Mutations in a nanobody designed against a Bacillus subtilis sporulation protein

The target was the sigma-G-dependent sporulation-specific SASP protein of Bacillus subtilis: MDVTLGYLRESLSNHLENEVCQRICKKMLAKRYANEEEFVKDLDDNEMSFLNHVLEKEIKYAQNEQDQKRAKELNEVYELLL

The starting binder was a nanobody of 119 residues: EVQLVESGGGLVKPGGSLRLSCAASGFTFSEEIMFWFRQAPGKEREFVSAIWWDGGTTYADSVKGRFTISRDNAKNSLYLQMNSLRAEDTAVYYCVTLLEINNRVTLYWGQGTLVTVSS

Here is the predicted structure of the unmutated complex.
Amino acid sequence: MDVTLGYLRESLSNHLENEVCQRICKKMLAKRYANEEEFVKDLDDNEMSFLNHVLEKEIKYAQNEQDQKRAKELNEVYELLL
Amino acid sequence: EVQLVESGGGLVKPGGSLRLSCAASGFTFSEEIMFWFRQAPGKEREFVSAIWWDGGTTYADSVKGRFTISRDNAKNSLYLQMNSLRAEDTAVYYCVTLLEINNRVTLYWGQGTLVTVSS
């Protein structure tokens, strides 16, 4: 499994009560994605907007915890959404 | 027709261990994400752990290192091994899955099993 997608899974798990997050998680199950670029291409505008919001929070958390690897990997997904 | 039946809850002393089980039916268990959630008295439901179709696991920070999620696809069963239990782990624990029906994705919840951690 791609390392970046692994960090994304963990970040999404923190927001599972949200219906948009649930749809994003189901899309990740729908096929085997090789990387985050392939996955992001399948998201609709609402899902991209939600994920953008989640990543802003998760990147800040990772930076505050001095988890540079997590922050870097999540930022790679975040930049695909801009 | 989706059924999630939890078992294994009970009374345990702080520092103790308990193993929860969930029997699943009505969907293709091996292809879905399975979750444990919990709800303490007077609190909202909170995420505990998830296990993905490929065996990948995630945990809430409050349980990392103490709880272990696992699944047995041959038995359509989900498990939660809870070690080093604390009073704040007292809650009803729910087996949960995420299904798409009629183009709607939603969480399906079991009835819950009560875990009480008390001296």

Residues were numbered sequentially along each chain, not by an antibody scheme. All structures and binding effects described here came from computation rather than measurement.

The site was largely helical. Three charged target residues, Arg9, Glu10 and Lys26, formed salt bridges with binder Asp54, Lys64 and Glu32, respectively. Target Leu16 lay against binder Phe35 and Phe37, and target Leu29 against binder Ile33, Trp52 and Trp53. CDR3, the third of the nanobody's binding loops, covered the area around target Gln22 and Lys26 with Leu98, Val105 and Leu107. Each design was made from, and compared with, the best one so far, termed the template.

The first design changed threonine 106 to serine in CDR3. This variant was predicted to leave the nanobody better able to bind the target, and it became the template. Both side chains only grazed target Gln22, so the contacts did not explain the gain. Serine keeps the hydroxyl of threonine but lacks its branching methyl group, which may have suited the local shape of the loop.

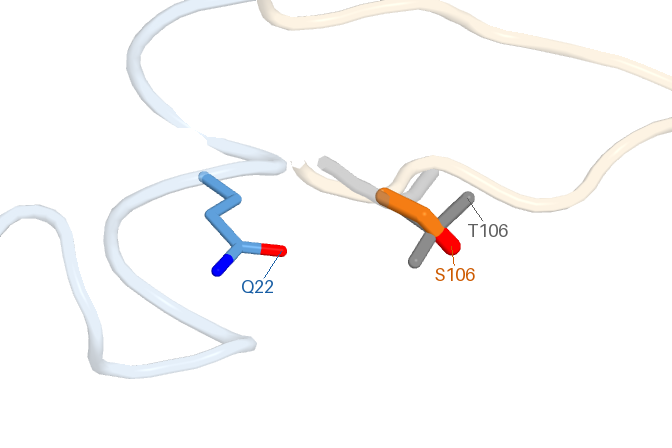
Threonine 106 to serine beside target Gln22, with the old side chain in gray, the new one in orange and the target residue in blue. Dashes in these pictures mark polar contacts in a single prediction; the text follows the consensus of the predictions, so the two can differ.

The second design changed glutamate 31 to isoleucine in CDR1; predicted binding was about preserved, and the template was kept. The glutamate had brushed target Leu29, whereas the isoleucine made no lasting contact. Elsewhere, binder Asp61 gained packing against target Tyr61 and binder Trp109 against target Glu17, while binder Thr58 lost its packing against target Arg9. Position 31 was probably too peripheral for a hydrophobic side chain to be usefully buried.

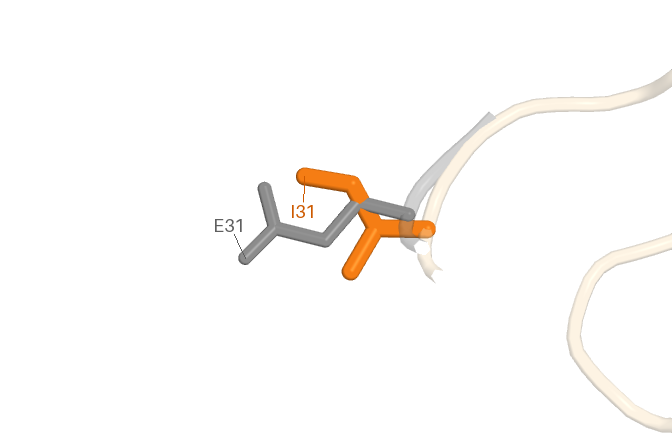
Glutamate 31 to isoleucine, with no target residue near enough to be drawn.

For the third design, serine 106 to aspartate, computed affinity relative to the template stayed roughly level, and serine was retained. Like serine, aspartate made only marginal contact with target Gln22, and its charge found no partner on the target. Binder Asp61 again gained packing against target Tyr61, while binder Thr58 and Leu107 lost theirs against target Arg9 and Glu17, respectively.

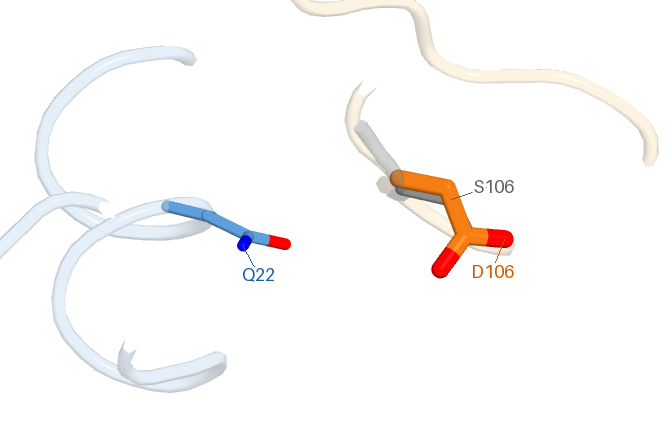
Serine 106 to aspartate, shown with target Gln22.

The fourth design, threonine 58 to asparagine in CDR2, was expected to leave the nanobody slightly better able to bind, and it was carried forward. Threonine had rested against target Arg9 and Glu10 and formed a hydrogen bond with target Ser13. Asparagine kept the Glu10 contact and the hydrogen bond but gave up Arg9. Its amide can both donate and accept hydrogen bonds and may have fitted this polar patch better, although no new contact accounted for the gain.

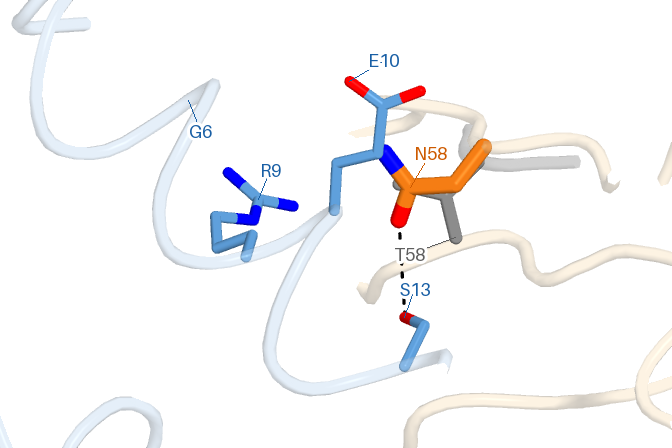
Threonine 58 to asparagine, shown with target Gly6, Arg9, Glu10 and Ser13.

The fifth design combined aspartate 54 to tyrosine in CDR2 with leucine 107 to histidine in CDR3; predicted binding was greatly diminished, and both mutations were discarded. In the template, binder Asp54 formed a salt bridge with target Arg9, and binder Leu107 lay against target Leu16, Glu17 and Gln22. The mutant could not be placed reliably on the target, so its contacts were uncertain. Tyrosine removed the charge needed for the salt bridge, and histidine put a polar ring where an aliphatic side chain had fitted. Either change, or both, could have caused the loss.

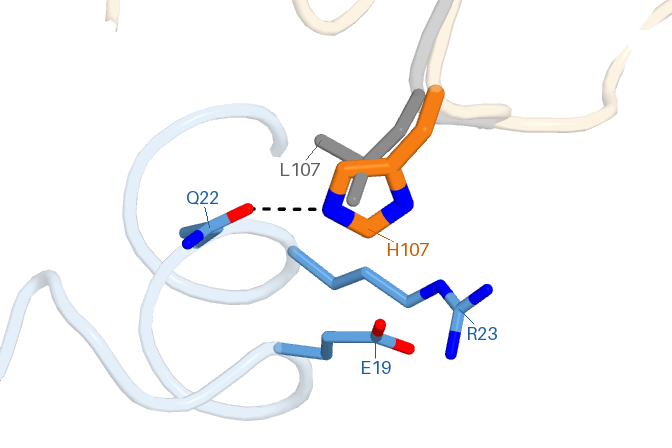
Leucine 107 to histidine, with the old binder superimposed on the new pose and target Glu19, Gln22 and Arg23 drawn.

For the sixth design, leucine 98 to threonine in CDR3, modelled affinity fell sharply, and the template stood. Leucine had packed against target Gln22 and Lys26, whose side chains offer nonpolar stretches below their polar tips. With threonine, no dependable binding arrangement emerged. The shorter, more polar residue probably could not fill the same space, which suggested that binder Leu98 was an anchor of the interface.

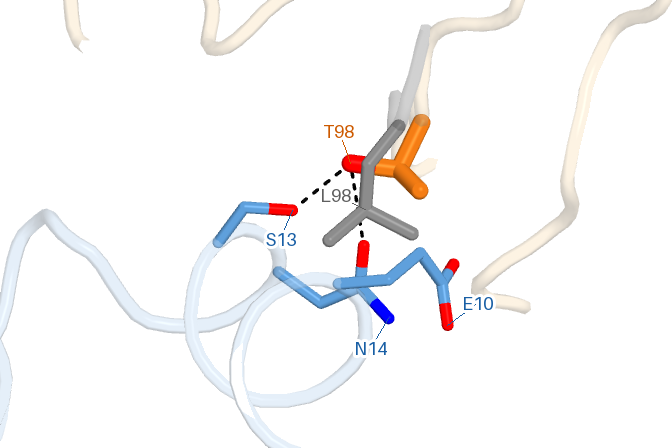
Leucine 98 to threonine, with the old binder superimposed on the new pose and target Glu10, Ser13 and Asn14 drawn.

The seventh design paired tryptophan 53 to threonine with glycine 56 to isoleucine, both in CDR2. It was predicted to leave the nanobody better able to bind and became the template. Threonine still packed against target Leu29, so that contact did not require the large indole ring. Isoleucine reached target Met1, whereas glycine had only skimmed target Arg9. The gain could have come from less bulk at 53 or from new hydrophobic contact at 56, and this design alone could not separate them.

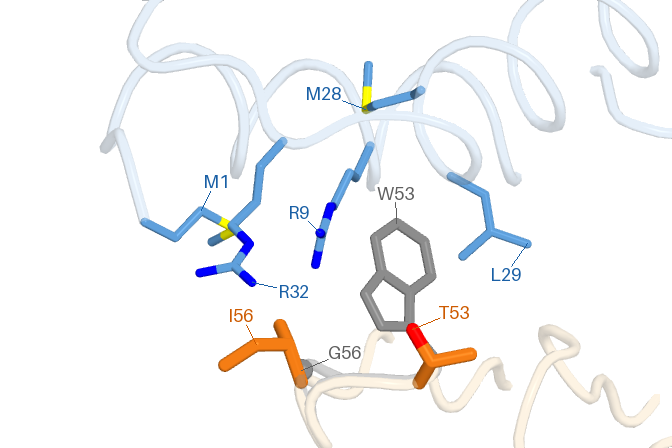
Tryptophan 53 to threonine and glycine 56 to isoleucine, shown with target Met1, Arg9, Met28, Leu29 and Arg32.

The eighth design reverted isoleucine 56 to glycine and asparagine 58 to threonine; computed binding was slightly enhanced, and both reversions were kept. Position 56 lost target Met1 and returned to a faint contact with target Arg9. In the template, binder Asn58 had packed only against target Glu10, whereas threonine also met Arg9 and formed a hydrogen bond with Ser13 of the target. Neither reversion could be credited alone. However, the sequence now differed from the first design only by threonine at 53, so the intervening gains indicated that this mutation was favorable without isoleucine at 56.

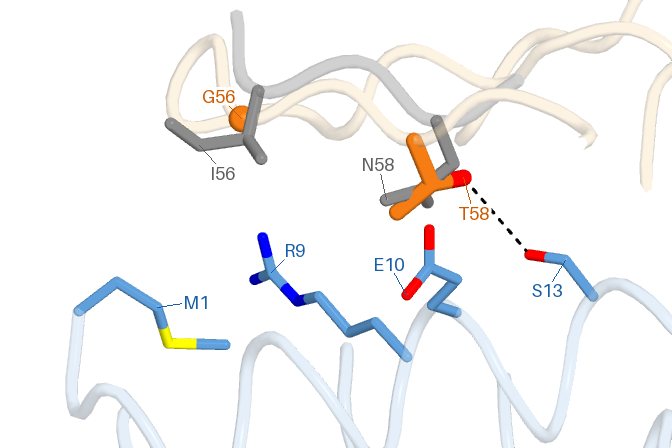
Asparagine 58 to threonine and isoleucine 56 to glycine, shown with target Met1, Arg9, Glu10 and Ser13.

For the ninth design, tyrosine 59 to histidine in CDR2 with glutamate 100 to aspartate in CDR3, predicted affinity stayed about level, and neither mutation was adopted. Before and after, position 59 lay at the fringe of target Glu10 and position 100 at the fringe of target Lys26. Binder Trp52 lost its packing against target Leu29 without an evident net cost. The result was consistent with modest chemical changes at the rim of the interface.

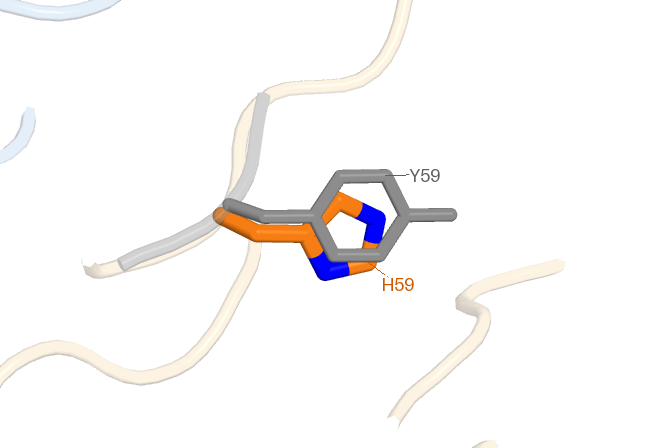
Tyrosine 59 to histidine, with no target residue close enough to appear.

The tenth design changed serine 106 to aspartate again, now in the newer template. It was expected to leave the nanobody about as able to bind as before, and serine remained. Either residue only brushed target Gln22, as in the third design, so a negative charge here again appeared to be tolerated without benefit.

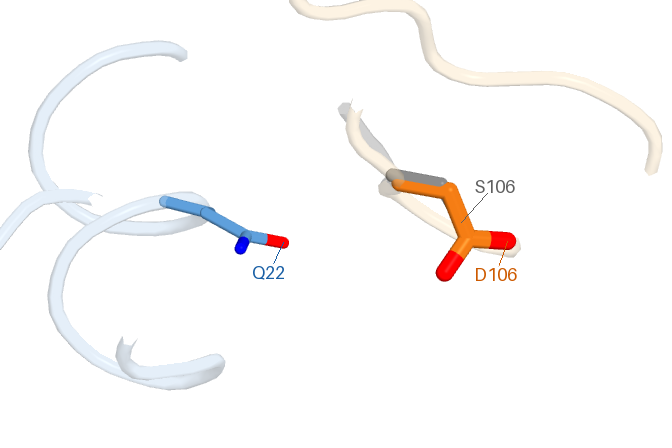
Serine 106 to aspartate, beside target Gln22.

The eleventh design changed isoleucine 33 to alanine in CDR1; modelled binding was slightly enhanced, and the mutation was carried forward. Despite its smaller size, alanine still packed against target Leu29. The surrounding contacts shifted: binder Arg45 gained packing against target Glu17 and binder Leu98 against target Cys25, while binder Trp52 lost target Cys25 and Met28, and binder Thr53 lost target Leu29. Removing bulk may have let the nanobody settle a little differently. Together with the result at 53, this suggested that small side chains were sufficient at these two positions.

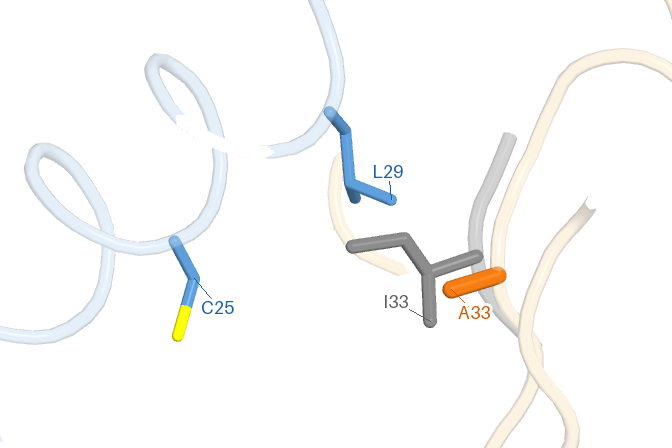
Isoleucine 33 to alanine, shown with target Cys25 and Leu29.

For the twelfth design, serine 106 to glycine, computed affinity stayed essentially level, and the template was unchanged. Glycine kept the same slight contact with target Gln22. Because serine, aspartate and glycine performed alike, the first design's gain more likely reflected removal of threonine's branched side chain than any interaction specific to serine.

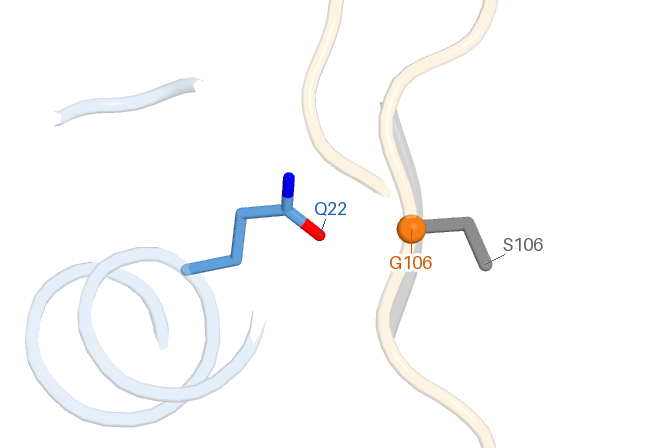
Serine 106 to glycine, shown with target Gln22.

The thirteenth design changed threonine 58 to asparagine once more. It was predicted to leave the nanobody better able to bind and became the template. In this background threonine had packed only against target Glu10; asparagine kept that contact and added a hydrogen bond to target Ser13. That bond plausibly contributed, since the favored residue in the eighth design had also been the one that formed it. It could not explain the slight gain in the fourth design, however, where both residues made the bond.

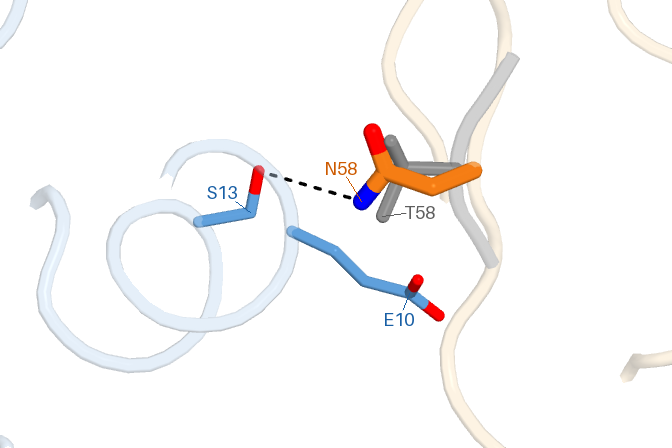
Threonine 58 to asparagine, shown with target Glu10 and Ser13.

The fourteenth design changed glutamate 100 to aspartate on its own; predicted binding was about preserved, and glutamate was retained. Aspartate packed against target Lys26, which glutamate had only grazed, and binder Asp61 gained packing against target Tyr61. The shorter acid formed no salt bridge with the lysine, and the added contacts brought no clear advantage.

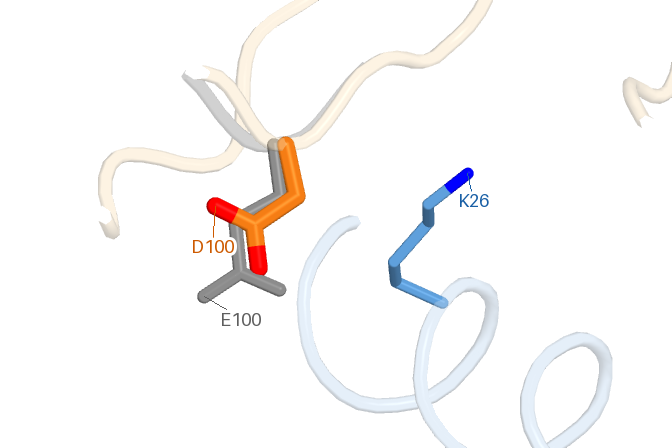
Glutamate 100 to aspartate, shown with target Lys26.

The best design overall was the thirteenth: EVQLVESGGGLVKPGGSLRLSCAASGFTFSEEAMFWFRQAPGKEREFVSAIWTDGGTNYADSVKGRFTISRDNAKNSLYLQMNSLRAEDTAVYYCVTLLEINNRVSLYWGQGTLVTVSS

It carried four mutations: isoleucine 33 to alanine, tryptophan 53 to threonine, threonine 58 to asparagine and threonine 106 to serine. It was predicted to bind far better than the starting nanobody, and its interface was modelled with confidence.

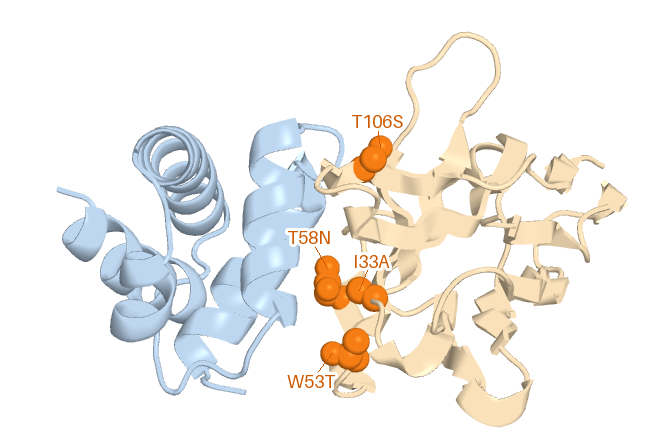
The final complex, with the target in pale blue, the binder in pale orange and the side chains that differ from the start as orange spheres.

Taken together, the predictions favored a binder that combined hydrophobic packing with complementary charges. Aliphatic Leu98, Val105 and Leu107 of the binder covered the target helix around Gln22 to Lys26. Among its aromatic residues, Phe35 and Phe37 met target Leu16, Phe47 met target Ser13, Trp109 met target Glu17, and Trp52 met target Arg9 and Leu29. Binder acids at 32 and 54 paired with target Lys26 and Arg9, and binder bases at 45 and 64 with target Glu17 and Glu10, although most of these positions were never varied. Around this core, the predictions favored small side chains at 33 and 53, a polar residue at 58 able to hydrogen-bond with target Ser13, and serine, aspartate or glycine over threonine at 106. The changes tried at 31, 59 and 100 offered little. The changes to avoid were replacing binder Leu98 with a short polar residue and giving up the charge at 54 together with the leucine at 107.